# Editing an antibody Fv against a phosphopantetheine-binding protein

Our target is a phosphopantetheine-binding protein from Alphaproteobacteria, or possibly one domain of it: MTELEIELRALIIEVLNLEDLTEDEIGVEDDLFSDDGIALDSIDALELGVAVQKKYGVKLEPKDEKLQKYFQNIRLLAELIEMRR

We start from this Fv, its residues prefixed H: (heavy) or L: (light) and numbered sequentially along each chain: VH: QVQLVESGGGVVRPGRSLRLSCAASGFTIRKQGINWVRQAPGKGLEWVAYIARESDVAYYRDSVKGRFTISRDDSKNTLYLQMNSLRTEDTAVYYCARRPQYQPSEKKFPSGIDVWGLGTTVTVSS VL: DIVMTQSPLSLSVTPGEPASISCRSSQSLLHSNGNSFLDWYLQKPGHSPQLLIYLASYRFSGVPDRFSGSGSGTEYTLKISRVEAEDVGVYYCMQRGYIPLTFGQGTKLEIK

Predicted complex (target, then binder):
């Protein structure tokens, strides 16, 4: 698990206010949010996208309407961030 | 006693401006995302805009983008909708509408909107 | 923009009888986690809307159990098992799977 993946896990918990989850309960390749019943709607994706852009300085395409796919798991989001830094 | 109260509505001619207020009580307005939703007379509900919690980032429907601006005054626990270049099509009751926080006991975000304000009426006519 | 289509747009129901309202989305609202991003609201005459059902099937706190929601993908249904006088108003479905958020046209429920 990379440093970026650790940071992203903490960011997701903070931004989505998931205080009942411990970091140990979230695997980087696990679709944990689906199994926990966490539902990320389009507004959740906007808010998390804002936080990612602010923290890492990456630019999200204005026309990227599928922000939700980036949050399928932590590893995929980390790969996106590394690609666009 | 969570409540949202809108004010600042009125009758104006096309091309003029109005500023709506949305005062929150029972919660801290900066801690939650807030929508504006409107309802034209005798019509259904139409989403207008959203401001993200803990930020100044806002999103607007295309028909109001560039004319409407959301802002907050955290010291007054109040949200604003600045409406410029008003058109007759903007005539509606305007509601501010709260985005609920994650519910740990249910392990879900319960809805897109949990609390609606009382509404304030904007009439744009010549 | 996702189009939400409600049916019927108006219904008149004898007190104590069931009612059913359908809502169709132009694209699937089903998330990979199995939840559908479809909420139901009731606007009673002269009032602001109020939340009834979220994520297609969960009743909001304080909503009577005669209200139930079902459906997935593009097809959703709100059912009232026994309509009461206080249920009068306009029912809206709303999708939150896509920006902009969009509502159905509304279904007006009246008592015969």
């Amino acid at each position: 698990m990379t440093e970026l993946e650790i940071e992203l896990r903490a960011l997701i918990i903070e931004v989505l206010n998931l205080e009942d989850l411990t970091e140990d309960e979230i695997g980087v390749e696990d679709d944990l949010f689906s199994d926990d019943g966490i539902a990320l709607d389009s507004i959740d994706a906007l808010e998390l996208g804002v936080a990612v852009q602010k923290k890492y300085g990456v630019k999200l395409e204005p026309k990227d309407e599928k922000l939700q796919k980036y949050f399928q798991n932590i590893r995929l989001l980390a790969e996106l961030i590394e690609m666009r830094r | 006693q969570v409540q949202l109260v809108e004010s600042g509505g009125g009758v104006v001619r096309p091309g003029r401006s109005l500023r709506l207020s949305c005062a929150a009580s029972g919660f801290t307005i900066r801690k939650q995302g807030i929508n504006w939703v409107r309802q034209a007379p005798g019509k259904g509900l139409e989403w207008v805009a959203y401001i993200a919690r803990e930020s100044d980032v806002a999103y607007y429907r295309d028909s109001v983008k560039g004319r409407f601006t959301i802002s907050r005054d955290d010291s007054k626990n109040t949200l604003y909708l600045q409406m410029n270049s008003l058109r007759t099509e903007d005539t509606a009751v305007y509601y501010c509408a709260r985005r609920p926080q994650y519910q740990p006991s249910e392990k879900k975000f319960p809805s897109g909107i949990d609390v609606w304000g009382l509404g304030t009426t904007v009439t744009v006519s010549s | 923009d996702i189009v939400m289509t409600q049916s019927p747009l108006s219904l008149s129901v004898t007190p104590g009888e069931p009612a059913s309202i359908s809502c169709r989305s132009s694209q699937s609202l089903l998330h990979s986690n199995g939840n559908s991003f479809l909420d139901w609201y009731l606007q009673k005459p002269g009032h602001s809307p109020q939340l009834l059902i979220y994520l297609a099937s969960y009743r909001f706190s304080g909503v009577p159990d005669r209200f139930s929601g079902s459906g997935s993908g593009t097809e959703y249904t709100l059912k009232i098992s026994r309509v009461e006088a206080e249920d009068v108003g306009v029912y809206y479905c709303m999708q939150r799977g896509y920006i902009p958020l969009t509502f159905g046209q509304g279904t007006k429920l009246e008592i015969k």

Every structure and outcome here is computed rather than measured.

## A to T at position H:58, F to Y at H:109, F to Q at L:37

We begin with edits in CDR-H2, CDR-H3 and CDR-L1, and the mutant ranks worse. Neither design is reliably placed on the target, so contacts cannot tell us why. The start remains our template, the best design so far.

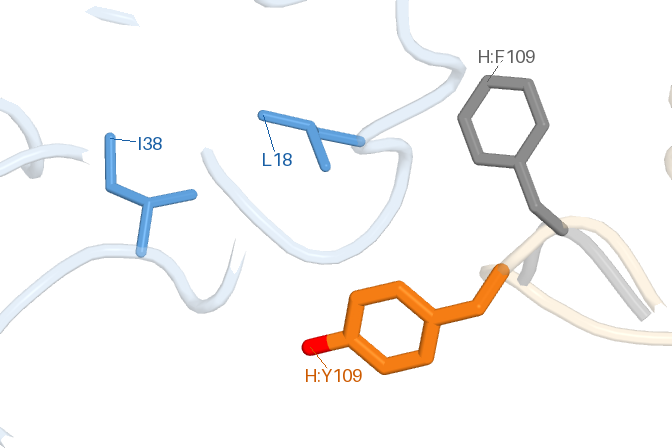
F to Y at H:109 near target L18 and I38, old binder overlaid on the new pose, with the old side chain gray, the new orange and the target blue. The close-ups each come from a single predicted structure, whose polar contacts are dashed; the text follows the consensus of the predictions, so the two can differ.

## H to L at position L:31, G to S at L:34

This CDR-L1 pair ranks better and becomes the template. Now we have a credible pose: L:L31 rests against target F33 and Q68, and L:S34 hydrogen-bonds to target S34. Leucine plausibly suits that aromatic neighbor, but we cannot credit either edit alone.

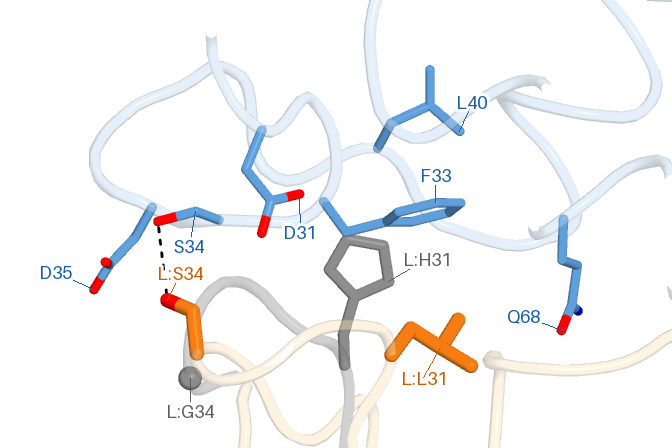
H to L at L:31 and G to S at L:34, with target D31, F33, S34, D35, L40 and Q68.

## Y to L at position H:102, R to S at L:96, I to T at L:99

With these edits in CDR-H3 and CDR-L3, the design ranks worse. In the template, H:Y102 touches target L18, L:R96 pairs with D41, and L:I99 meets S42 and I43. The smaller replacements give no dependable pose, and any of them could be responsible.

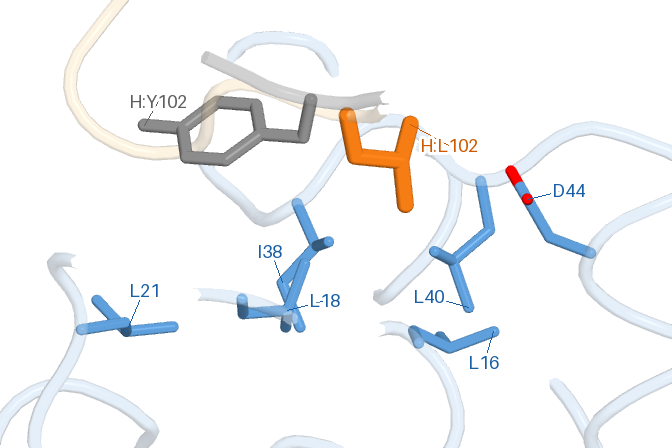
Y to L at H:102, with target L16, L18, L21, I38, L40 and D44.

## R to L at position L:96

Changing only this CDR-L3 arginine to leucine also ranks worse. The arginine forms a salt bridge with target D41 and backbone hydrogen bonds with S42; with leucine, the pose is uncertain. Leucine still offers a backbone, so the missing charge is the likelier problem.

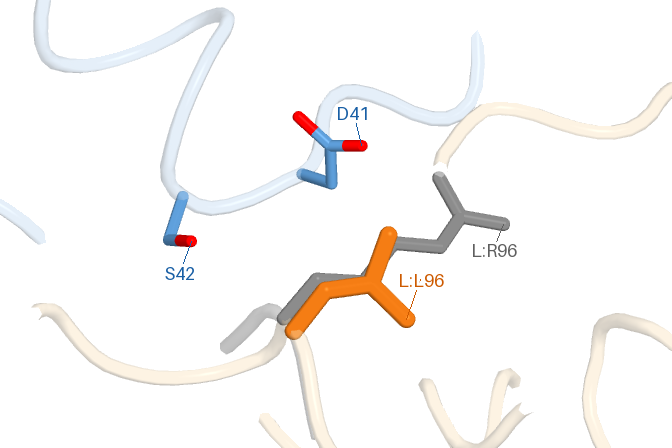
R to L at L:96, beside target D41 and S42.

## Y to N at position L:98

Asparagine for tyrosine in the same loop ranks about the same, so we keep the template. The ring lies against target Q68, whereas asparagine only grazes S42 and Q68. Elsewhere, L:S34 gains a hydrogen bond to target D35, which may compensate.

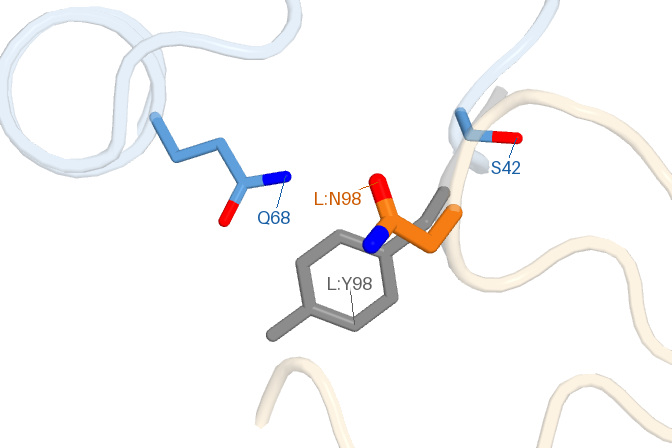
Y to N at L:98, beside target S42 and Q68.

## R to M at position H:99

Put methionine in place of this CDR-H3 arginine, and the mutant ranks far worse. Arginine forms salt bridges with target D41 and D44 while leaning on I43. Methionine is long but neutral, and no convincing pose emerges, suggesting that these aspartates need a positive partner.

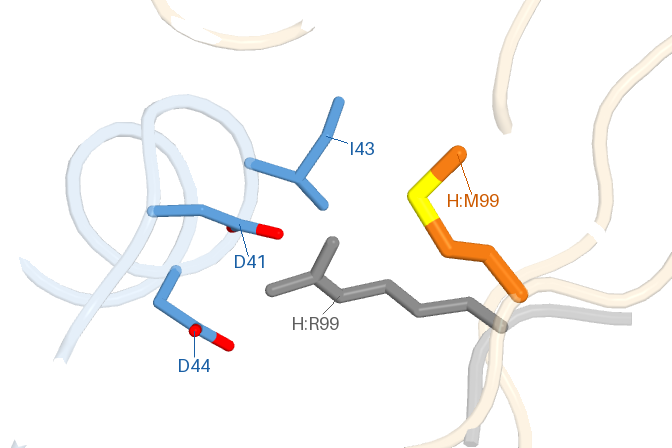
R to M at H:99, with target D41, I43 and D44.

## Y to M at position H:59, R to Q at H:99, Y to L at H:102

Together, these heavy-chain edits rank far worse. They remove rings that contact target L46 and V50 (H:Y59) and L18 (H:Y102), along with the charge facing D41 and D44, and the placement becomes unreliable. Losing H:R99 may be enough, though this mutant does not isolate it.

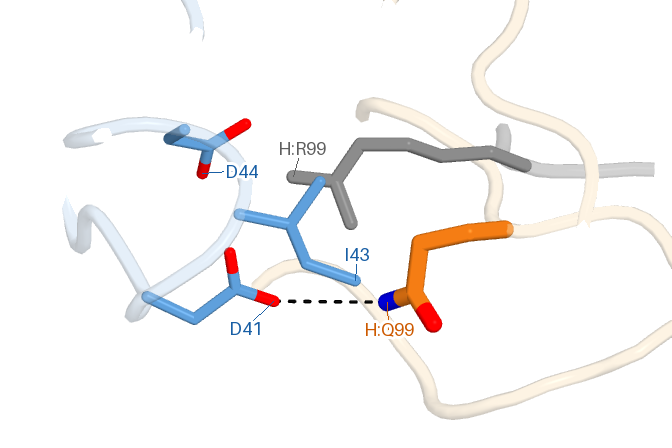
R to Q at H:99, with target D41, I43 and D44.

## A to M at position H:52

Methionine for alanine in CDR-H2 ranks better, and we carry it forward. Alanine reaches only target E47, while methionine spans L46, E47 and V50. Its flexible, nonpolar chain probably covers this helix more fully. L:S32 also gains contact with target F33.

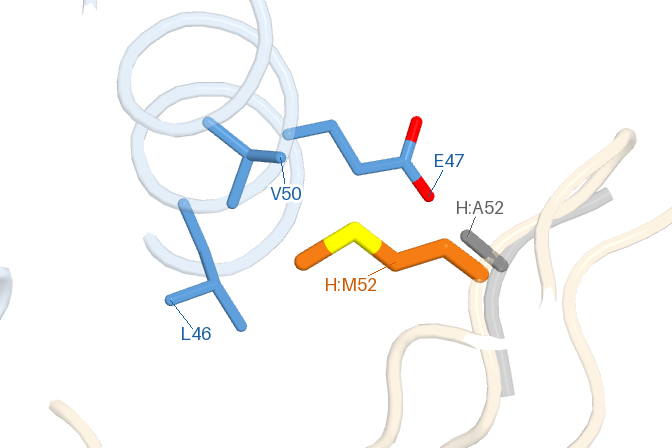
A to M at H:52, with target L46, E47 and V50.

## G to A at position L:97

Adding a methyl group here in CDR-L3 ranks better, and the edit joins the template. Glycine just brushes target S42 and Q68; alanine makes a backbone hydrogen bond to Q68. Meanwhile, L:Y98 reaches target E65 and L:I99 reaches K63. Perhaps the less flexible alanine steadies the loop.

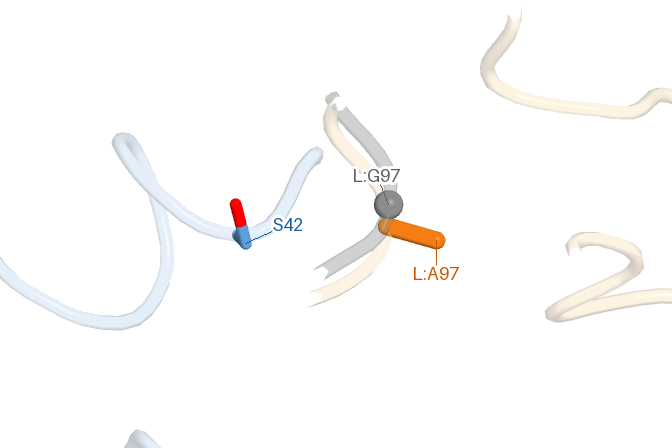
G to A at L:97, beside target S42.

## P to K at position H:104

Lysine for this CDR-H3 proline leaves the ranking essentially unchanged and is not kept. Proline touches target D20; lysine instead meets L21 and forms a salt bridge with E25. H:Y102 gains target L21, while L:I99 loses K63. So a new salt bridge need not bring a net benefit.

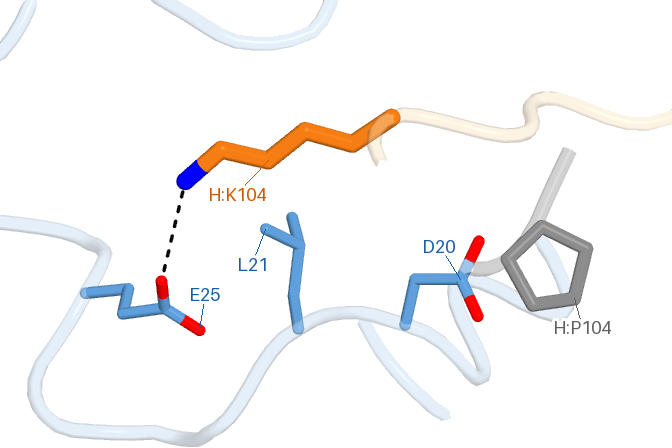
P to K at H:104 with target D20, L21 and E25, old binder overlaid on the new pose.

## S to G at position L:32

Trimming this CDR-L1 serine to glycine ranks about level with the template, which stays. Serine skims target D31, F33 and S34, and glycine still skims D31 and F33, so the side chain seems to contribute little. H:Y102 again picks up target L21.

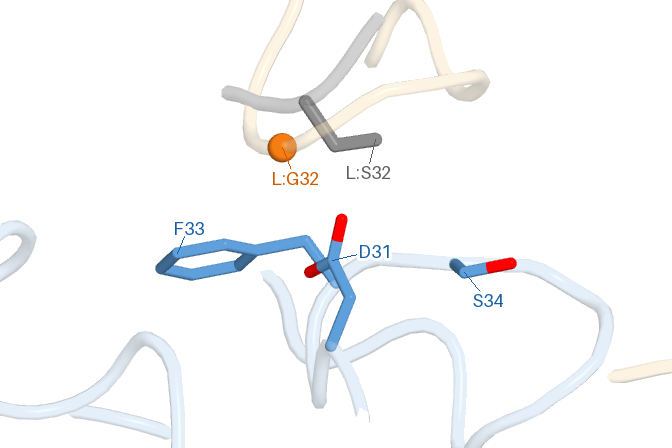
S to G at L:32, near target D31, F33 and S34.

## S to K at position L:34

The mutant with lysine at this CDR-L1 site ranks worse. It trades a hydrogen bond to target S34 for a salt bridge with D36. L:N35 also loses its hydrogen bond to the target's F33 backbone, and L:Y98 and L:I99 let go of E65 and K63. The longer side chain may disturb the surrounding fit.

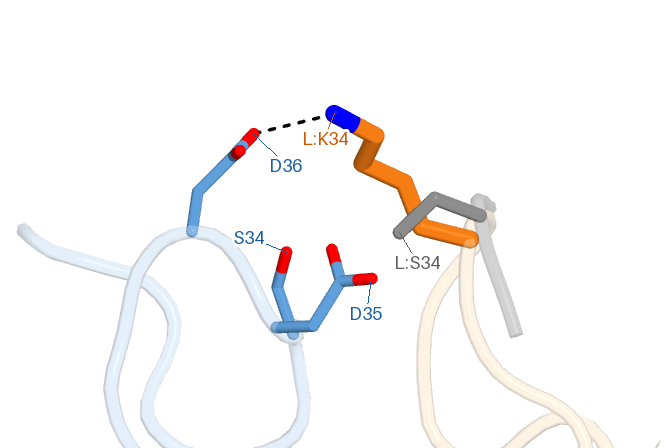
S to K at L:34, with target S34, D35 and D36.

## Y to L at position L:58

In CDR-L2, leucine for tyrosine ranks worse. Tyrosine hydrogen-bonds to target D35, whereas leucine, shorter and nonpolar, finds no lasting contact. L:Y98 and L:I99 again lose target E65 and K63. A polar group within reach of D35 appears useful.

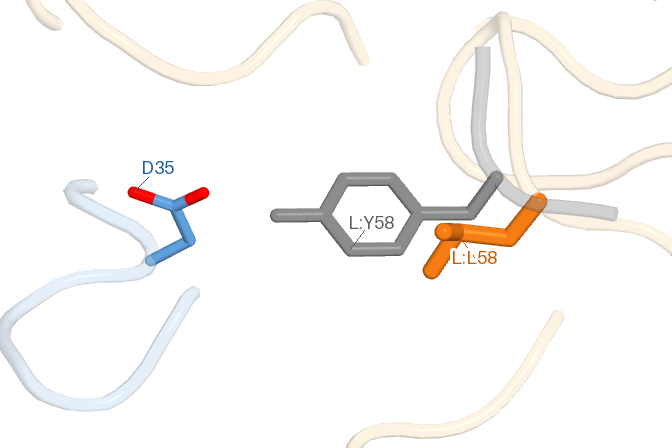
Y to L at L:58, beside target D35.

## R to Q at position H:99, S to Y at L:32, R to V at L:96

Replacing both arginines while adding a tyrosine ranks far worse. The pose shifts and their salt bridges disappear: H:Q99 hardly reaches target D41, and L:V96 keeps only a backbone hydrogen bond to S42. L:Y32 now lies against target F33, A45 and Q68, and H:R53 pairs with D44, but these gains apparently cannot offset the losses.

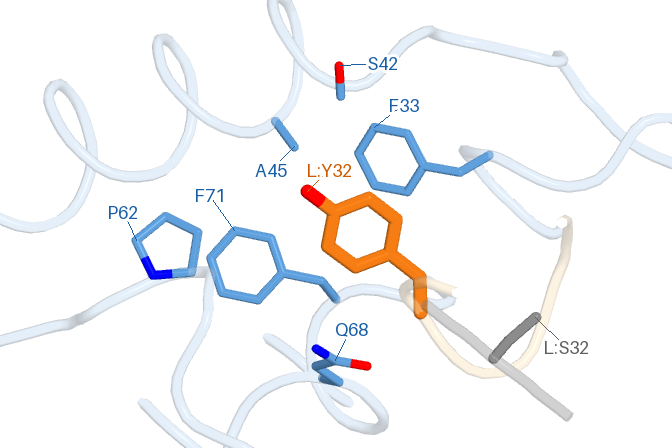
S to Y at L:32 with target F33, S42, A45, P62, Q68 and F71, old binder overlaid on the new pose.

## S to G at position L:32, N to A at L:35, P to E at L:100

This light-chain combination ranks better and becomes the template. In CDR-L3, where proline has no stable contact, L:E100 forms a salt bridge with target K63, and L:D1 gains one too. In CDR-L1, L:A35 rests on target D35, giving up asparagine's hydrogen bonds to the F33 and D35 backbone. Other contacts rearrange, with L:I99 leaving target S42 and gaining P62.

Since the glycine edit alone makes little difference, charge pairing at K63 is an attractive explanation, but we cannot separate it from the accompanying edits.

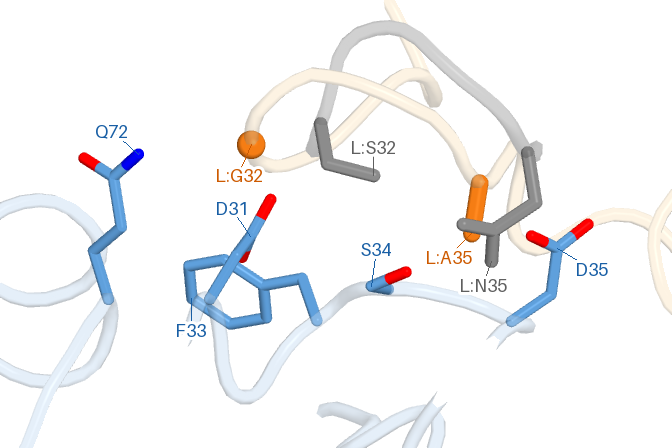
N to A at L:35 and S to G at L:32, with target D31, F33, S34, D35 and Q72.

## R to Y at positions H:99 and L:96

With tyrosine replacing each arginine, the mutant ranks far worse. H:Y99 touches target D41 and L:Y96 retains a backbone hydrogen bond to S42, but the salt bridges are gone. H:Y50 also loses target E47. Neutral bulk seems a poor substitute for charge, despite new hydrogen bonds elsewhere.

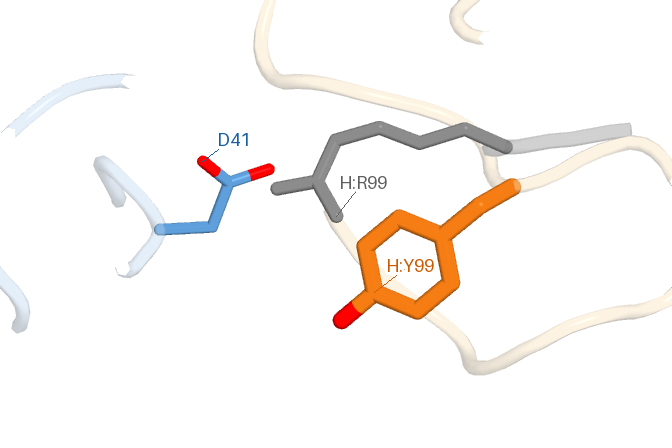
R to Y at H:99 beside target D41, old binder overlaid on the new pose.

## Y to M at position H:50, R to K at H:99, F to Q at H:109

These CDR-H2 and CDR-H3 edits rank far worse. H:M50 keeps target I43 but loses tyrosine's hydrogen bond and packing with E47. H:K99 pairs with target D41 but not D44, and H:Q109 engages D35 but loses D36. Arginine's broad charged tip may span the aspartates better than lysine's, although the other edits could share the blame.

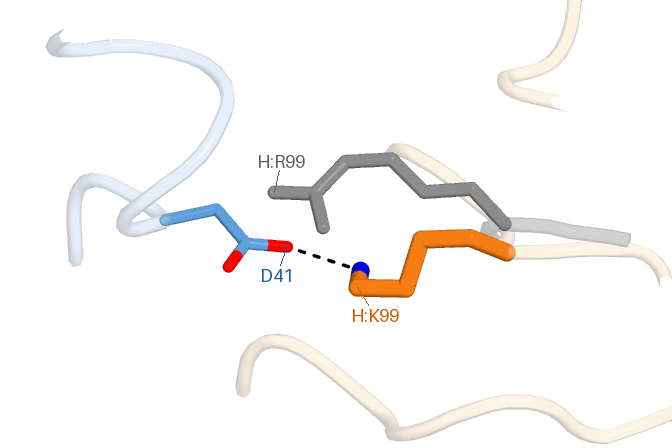
R to K at H:99 beside target D41, old binder overlaid on the new pose.

## What this target wants

Our best design ranks far better than the start and has a confidently predicted interface: VH: QVQLVESGGGVVRPGRSLRLSCAASGFTIRKQGINWVRQAPGKGLEWVAYIMRESDVAYYRDSVKGRFTISRDDSKNTLYLQMNSLRTEDTAVYYCARRPQYQPSEKKFPSGIDVWGLGTTVTVSS VL: DIVMTQSPLSLSVTPGEPASISCRSSQSLLLGNSASFLDWYLQKPGHSPQLLIYLASYRFSGVPDRFSGSGSGTEYTLKISRVEAEDVGVYYCMQRAYIELTFGQGTKLEIK

It carries forward H:M52, L:L31, L:G32, L:S34, L:A35, L:A97 and L:E100.

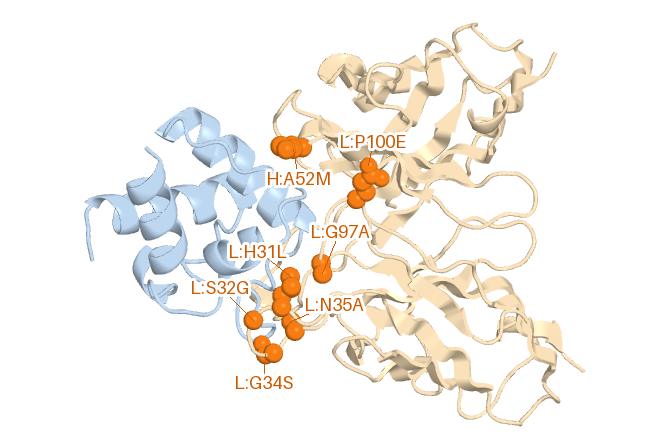
The final complex, target pale blue and binder pale orange, with side chains that differ from the start as orange spheres.

Above all, the predictions favor arginine at H:99, facing target D41 and D44, and at L:96, facing D41. Along the adjoining helix, they favor methionine at H:52 over target L46, E47 and V50, flanked by H:Y50 and H:Y59. They also favor alanine over glycine at L:97, tyrosine at L:58 for target D35, and a small polar serine over lysine at L:34.

A hydrophobic L:L31 against target F33 and an acidic L:E100 against K63 are favored too, though only as parts of combined edits. The aromatics H:Y102, H:F109 and L:F37 cover target loop residues in the model, but none is tested alone.

The predictions argue against neutralizing either arginine, putting leucine at L:58, or gaining a peripheral salt bridge at the expense of existing contacts.